Mutating a minibinder against a flavodoxin-like protein

The target was a flavodoxin-like domain-containing protein from Coriobacteriia.

Target sequence: MSDDADANQVALEAQGACAADTVLVGFWCDKGACTPSVAALLSALHGKRVFLFGTCGFGADQSYYQQIINRVTSNLAEDAELVGWAMCQGKMGPAVKQRYEAMLEQDPDNVRFKMLLDNWVAAKDHPTKEDLDNMAAAAKKAVLGE

Starting minibinder: MSESESSRRRFVIIVETNKGKIITLKFKINLDDGLVTAYVTVEEEEEEEEEENEELEESVLEVALYLLEQFREQQRRRQQQ

The predicted pose of the binder on its target:
Amino acid sequence: MSDDADANQVALEAQGACAADTVLVGFWCDKGACTPSVAALLSALHGKRVFLFGTCGFGADQSYYQQIINRVTSNLAEDAELVGWAMCQGKMGPAVKQRYEAMLEQDPDNVRFKMLLDNWVAAKDHPTKEDLDNMAAAAKKAVLGE
Amino acid sequence: MSESESSRRRFVIIVETNKGKIITLKFKINLDDGLVTAYVTVEEEEEEEEEENEELEESVLEVALYLLEQFREQQRRRQQQ
Repeated sequence: MSDDADANQVALEAQGACAADTVLVGFWCDKGACTPSVAALLSALHGKRVFLFGTCGFGADQSYYQQIINRVTSNLAEDAELVGWAMCQGKMGPAVKQRYEAMLEQDPDNVRFKMLLDNWVAAKDHPTKEDLDNMAAAAKKAVLGE
Repeated sequence: MSESESSRRRFVIIVETNKGKIITLKFKINLDDGLVTAYVTVEEEEEEEEEENEELEESVLEVALYLLEQFREQQRRRQQQ
């Protein structure tokens, strides 16, 4: 089998990543962690060096993102090595905004719903160039030794 | 073989999109000649009955593509040094 795989050949190898030394896994935050599909992928990366990068609809400090990463890395194969991680806020879709607005219409003084809508507004500009540059710097350091 | 296996490294970026697709960005780095090759694959998405994945835009894919380009750019700089 050719290691110069086209798109079809890469699809046949995608879940195992068997030819790669280092795997960079990107996830979006689902219920404070990753989806079951990403969890299954991580559990299969035996002996790999892994860099995790993710987005979260909620803007947060690094300690919150670290908690998400801790939950996600609990899925890593025991012999895999987490070489680094990075997270930033990502955009939320317009349907989420509409849902928050409907919730506020039903309960206009709800501080929690107001905070959700404020977060939605903030998220629309993410990932920023600064976010992308910070994530790339972390990836280069962990993966390429820069 | 005309080149050492130890001088070739492969990195894979695997990302799940907000539509549930797994996208693999496979690329090779040959440190001796600096060649970088990238391929994109898309696994078939399981068809959900009218489920709309509207909560997130494609931010994770945006990051993944940015990382790939940054690795390509880094390799070009190494070739010029």

All structures and effects on binding described here were predicted by computer, not measured.

The first mutant, with E16→D, L67→Q and R78→H, ranked worse than the starting design. D16, on the binder's first strand, kept the glutamate's hydrogen bonds to target G26 and T35. In the helix, Q67 put a polar amide against the target's nonpolar F53, A136 and A139, and H78 lost the salt bridge to target E146. Either helix change could explain the decline.

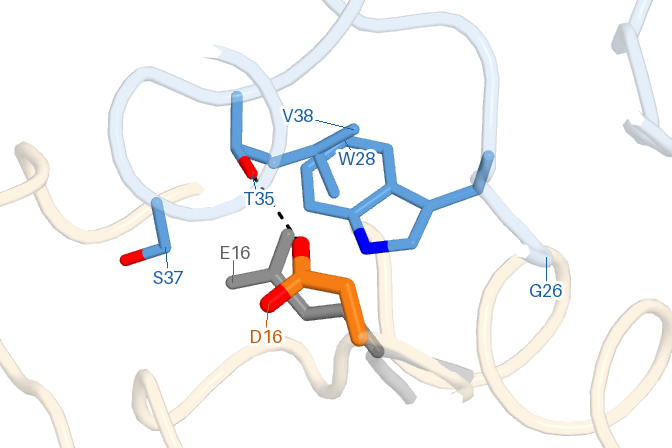
E16→D near target G26, T35 and V38, with the old side chain in gray, the new one in orange and target residues in blue. These views use one predicted model apiece and draw its polar contacts as dashes; the text counts only contacts that most of the models share.

The combination of V63→A, Y66→A and L67→I was predicted to destabilize the complex. I67 kept the leucine's partners, but A63 no longer reached target L132 and M135. A66 only grazed L132 and A136, and lost the tyrosine's hydrogen bond to target D133. The helix probably needed more bulk on this face.

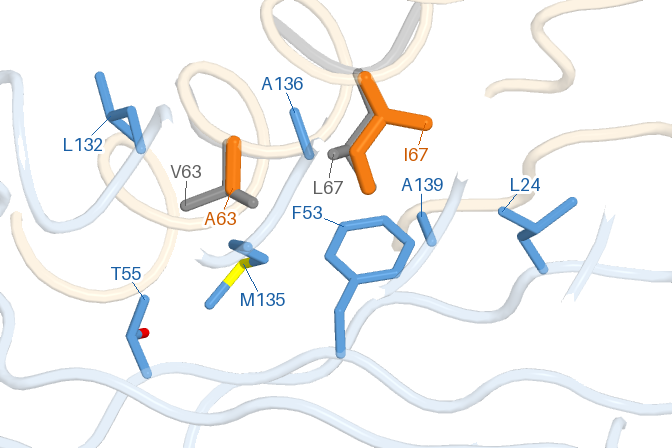
L67→I and V63→A beside target F53, L132, M135 and A136.

With K26→F, Y66→D and F71→Y, computed binding went down sharply. No reliable bound structure emerged, so the new contacts are unknown. Aspartate would have replaced a ring with a negative charge near target D133, while Y71 would have brought a hydroxyl toward the largely nonpolar patch of target L24, A139, V143 and L144.

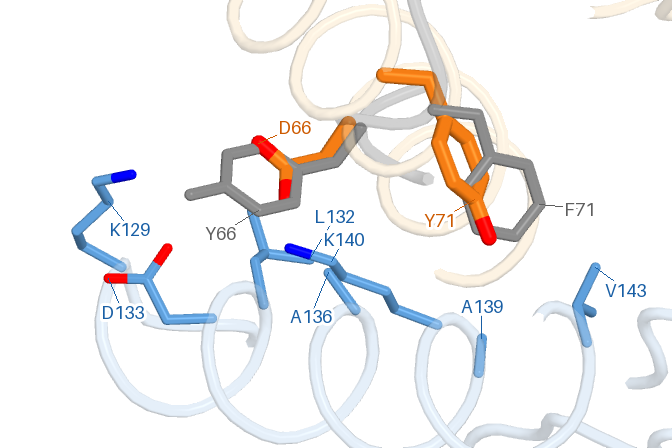
F71→Y and Y66→D with target L132, D133, A139 and V143.

Next came R9→H, E54→L and F71→V, giving a poorer predicted binder. Binder position 9 was peripheral, and position 54 had no stable contact before or after. The clearest loss was in the helix, where F71 had rested against target L24, A139, K140, V143 and L144. Valine, apparently too short, held none of them.

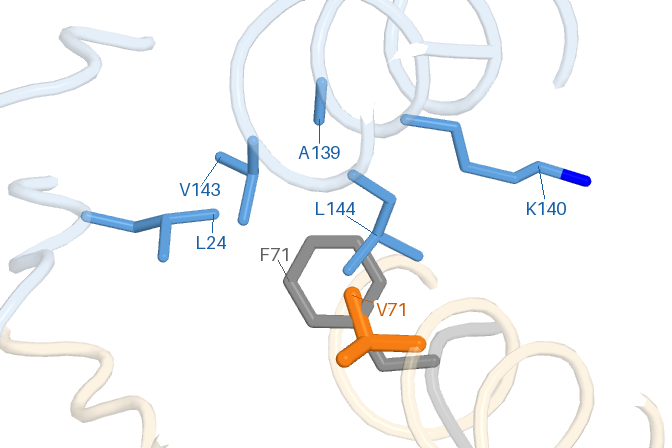
F71→V facing target L24, A139, K140, V143 and L144.

A mutant carrying E16→Q, L56→A and F71→L ranked about level with the starting design. Q16 gave up its hydrogen bonds to target G26 and T35, while A56, in the loop before the helix, still touched target W28. L71 retained target K140 and L144, suggesting that leucine could partly stand in for the ring.

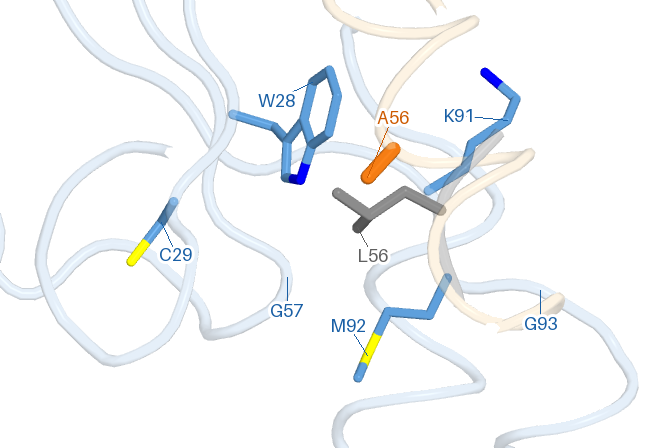
L56→A near target W28, K91 and M92.

Computed binding went down with K28→F and F71→T. Binder position 28, on the second strand, stayed out of the interface with either side chain. Threonine, like valine, lost all of F71's contacts, again pointing to a need for nonpolar reach at that position.

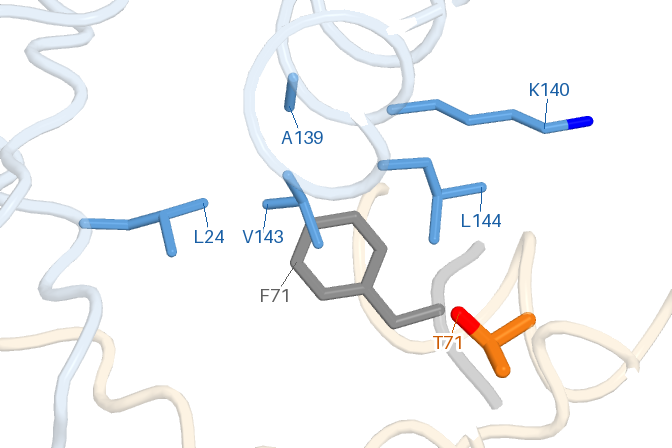
F71→T opposite target L24, A139, V143 and L144.

Pairing I13→N with E54→R left predicted binding about unchanged. N13 lost the isoleucine's contacts with target L24 and F53, and R54 found no partner. The binder also shifted: its first strand lost backbone hydrogen bonds, while its Y39 paired with target L24 and G26. This alternative arrangement may have compensated, so the tie does not show that I13 was dispensable in the original one.

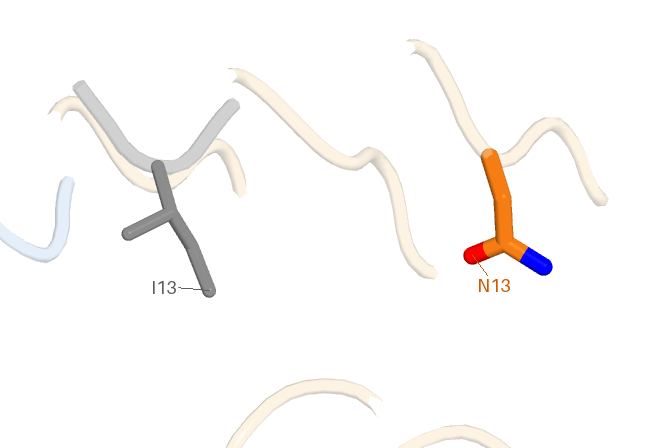
I13→N, with the old binder overlaid on the new pose and no target residue near enough to draw.

The mutations K26→N, V60→N and V63→I were together predicted to stabilize the complex. In the helix, V60 had lain against target G26, F27 and F53, whereas N60 hydrogen-bonded to the target's F27 backbone and T55. An amide can suit such an enclosed spot when it finds polar partners. I63 kept target F53, L132 and M135 and added P127, while N26 merely brushed target G16. The helix changes were the likelier contributors, and all three mutations were carried into the new running best.

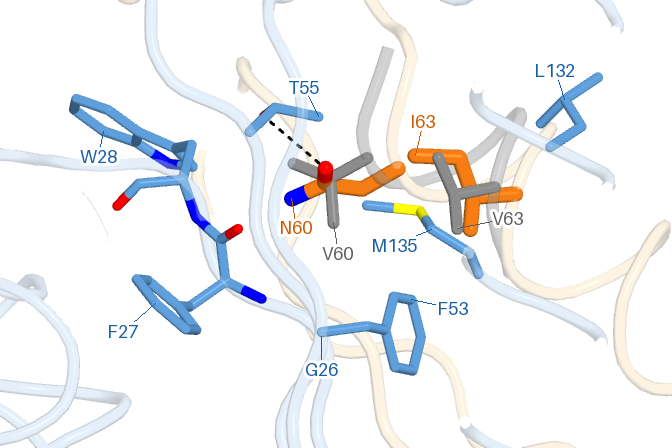
V63→I and V60→N among target F27, F53, T55, L132 and M135.

Adding V12→E, E16→L and F71→D made a far poorer predicted binder. The complex could not be modelled with confidence. Plausible causes include a charge replacing the valine beside target A20, the loss of E16's side-chain hydrogen bond to target T35, and another charge at the nonpolar patch that F71 had covered.

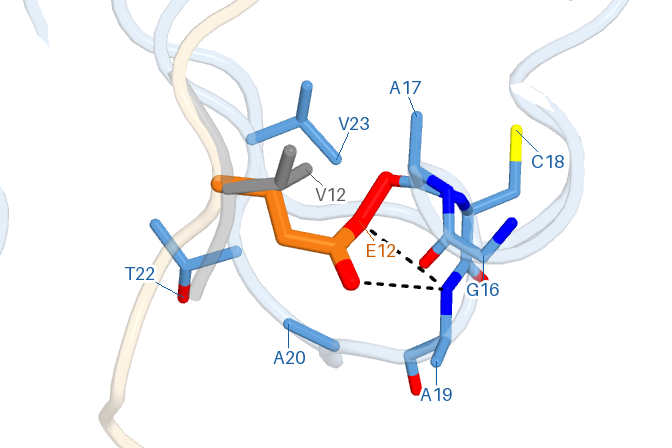
V12→E near target A17, A20, T22 and V23.

Computed binding held roughly steady with E16→R, L56→Q and Q75→I. R16 traded hydrogen bonds with target G26 and T35 for one to the target's S37 backbone. Q56 stayed against target W28 and formed hydrogen bonds to T55 and the backbone of G90 and K91, while I75 made no lasting contact. The binder's first strand lost contacts elsewhere, perhaps offsetting the loop's gains.

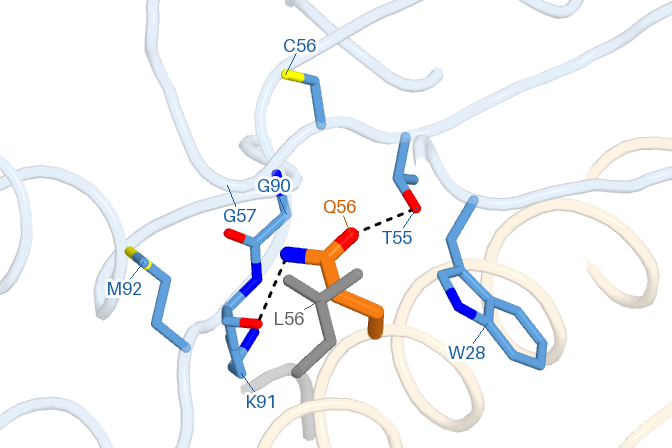
L56→Q beside target W28, T55, G90 and K91.

The mutant with V12→A and S59→N ranked better. A12 preserved the backbone pairing with target T22 and L24, and its smaller side chain met A17 instead of A20. Near the start of the helix, S59 had been touching only target P127; N59 also reached T55, G90 and K91, and hydrogen-bonded to the K91 backbone. Binder T24, N26 and T41 gained contacts with target Q15 as well. Neither mutation was tested alone, and both joined the running best.

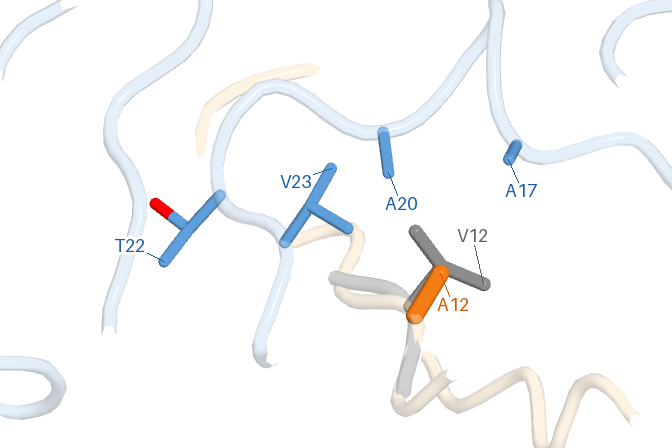
V12→A next to target A17, A20, T22 and V23.

Introducing N26→D and E43→W gave an equally good predicted binder. D26 lost the asparagine's hydrogen bond to the backbone of target Q15, and W43, in a loop that had only skimmed Q15, made no stable contact. This edge of the interface seemed to contribute little.

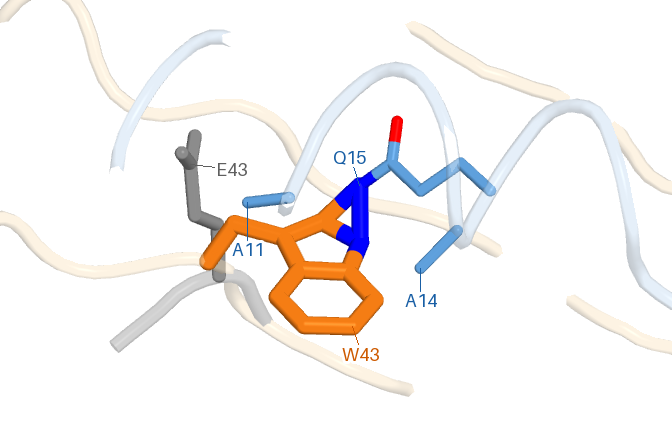
E43→W near target A11, A14 and Q15.

Together, I14→H and F71→I were predicted to destabilize the complex. H14 kept the strand's backbone hydrogen bonds and its contacts with target V23 and L41, adding V25, though a polar ring may suit those nonpolar neighbors less well. I71 held target V143 and L144 but lost L24, A139 and K140. Isoleucine branches close to the backbone, like valine and threonine, and that shape may fit poorly here.

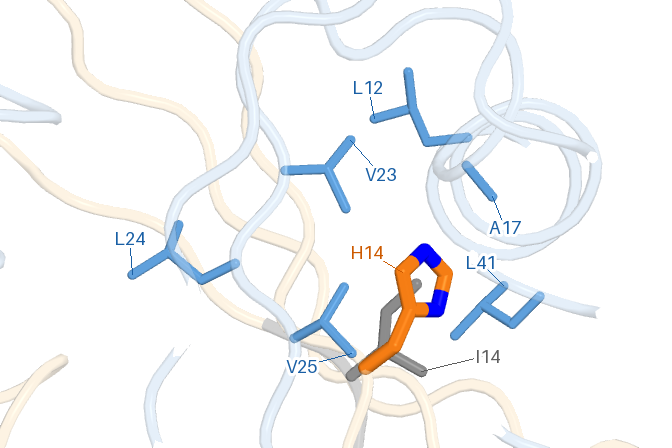
I14→H among target V23, L24, V25 and L41.

With L56→Q and Q74→E, the design ranked about the same as the running best. This time Q56 simply lay against target W28, as leucine had. E74, late in the helix, lost the glutamine's hydrogen bond to target E146 and settled against K140 and L144, as might be expected of an acid avoiding a like charge.

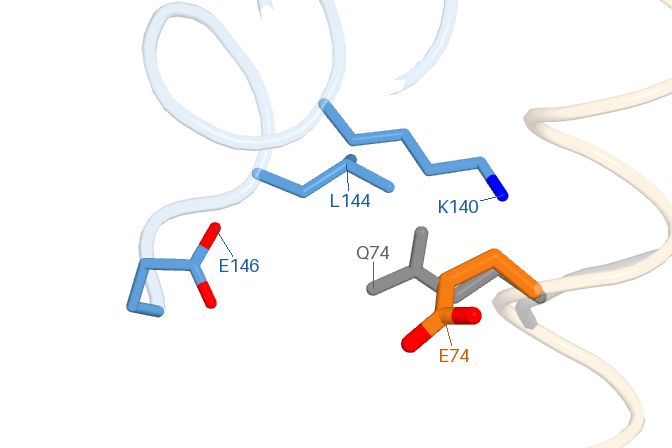
Q74→E with target K140, L144 and E146.

Computed binding went down when L56→K was combined with E57→W. K56 still touched target W28. E57 had run along the target loop of K91, M92 and G93, but W57 contacted W28 instead. Binder E55 picked up K91 and M92, while hydrogen bonds to target Q15 disappeared. The bulky ring or the shift in loop charge may have been responsible.

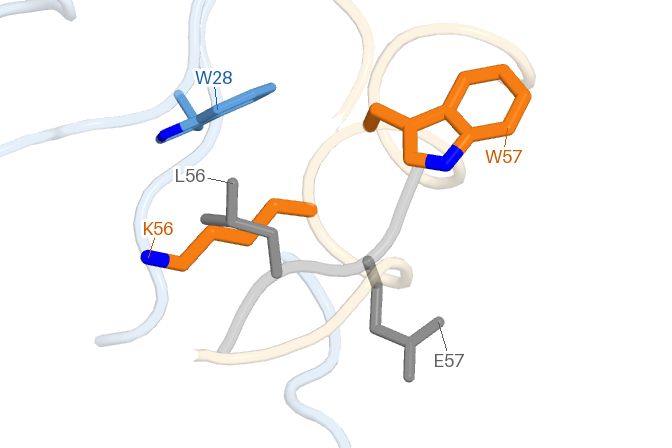
E57→W and L56→K near target W28, with the old binder overlaid on the new pose.

The pair S2→N and F27→I produced a better predicted binder. Neither binder position, one near the N-terminus and the other on the second strand, contacted the target stably before or after. Elsewhere, binder R9 reached target L144, and F11 moved from L144 to L24. The contacts do not explain the gain, which may have been indirect. This mutant became the running best.

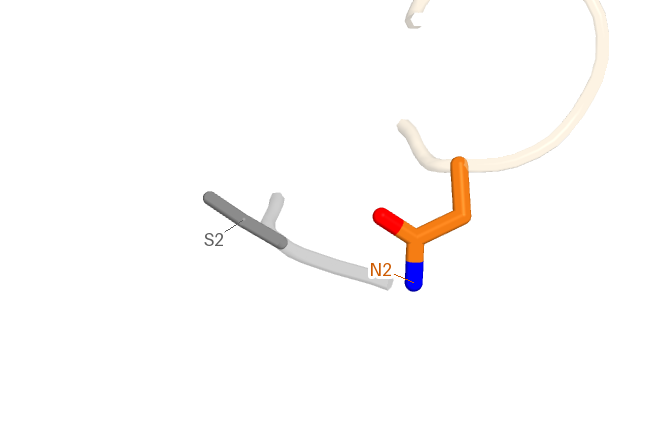
S2→N, with the old binder overlaid on the new pose and no target residue within drawing range.

A mutant with I29→N and L56→I ranked worse. I56 kept the contact with target W28, and N29, on the second strand, lost only a faint touch on target L144. Binder L67 and Q74 slipped away from target A139 and K140, respectively. The cause was unclear, though replacing a nonpolar strand residue may have disturbed the binder's own core.

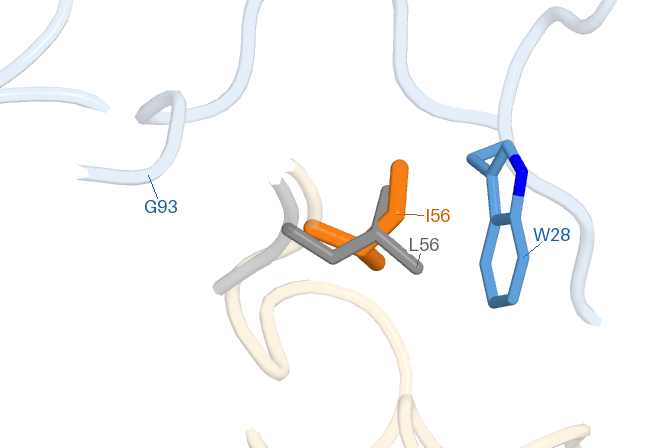
L56→I beside target W28 and G93.

The best design overall carried S2→N, V12→A, K26→N, F27→I, S59→N, V60→N and V63→I. It ranked far better than the starting design, with a confidently predicted interface.

Final minibinder: MNESESSRRRFAIIVETNKGKIITLNIKINLDDGLVTAYVTVEEEEEEEEEENEELEENNLEIALYLLEQFREQQRRRQQQ

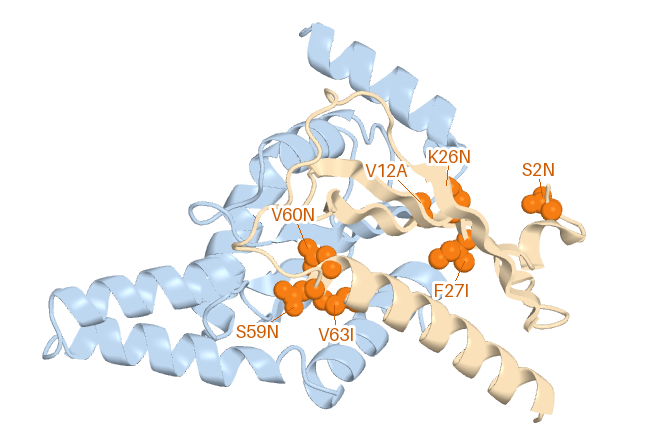
The whole final complex, with the target in pale blue, the binder in pale orange and side chains that differ from the start as orange spheres.

For this target, the predictions favored a strand and a helix working side by side. The binder's strand paired its backbone with target T22, L24 and G26 through positions 12 and 14, with alanine sufficient at 12 and nonpolar F11, I13, I14 and V15 covering the surrounding surface. The loop leading into the helix lay along target W28 and K91 to G93, tolerating alanine or glutamine in place of L56, with acidic E55 and E57 on either side.

Along the helix, the favored pattern began with polar residues: asparagines at 59 and 60 hydrogen-bonded to the target's K91 backbone, F27 backbone and T55, and E62 paired with target K91. Larger side chains followed, with I63 against target F53 and M135, Y66 at L132 and D133, L67 over A136 and A139, and F71 against V143 and L144. Leucine was the only replacement for F71 seen without a predicted loss.

Because the mutations came in groups, individual effects remain inferences. Still, the predictions argued against shrinking binder positions 63 and 66, placing valine, threonine or isoleucine at 71, and putting acids at 12, 66 or 71.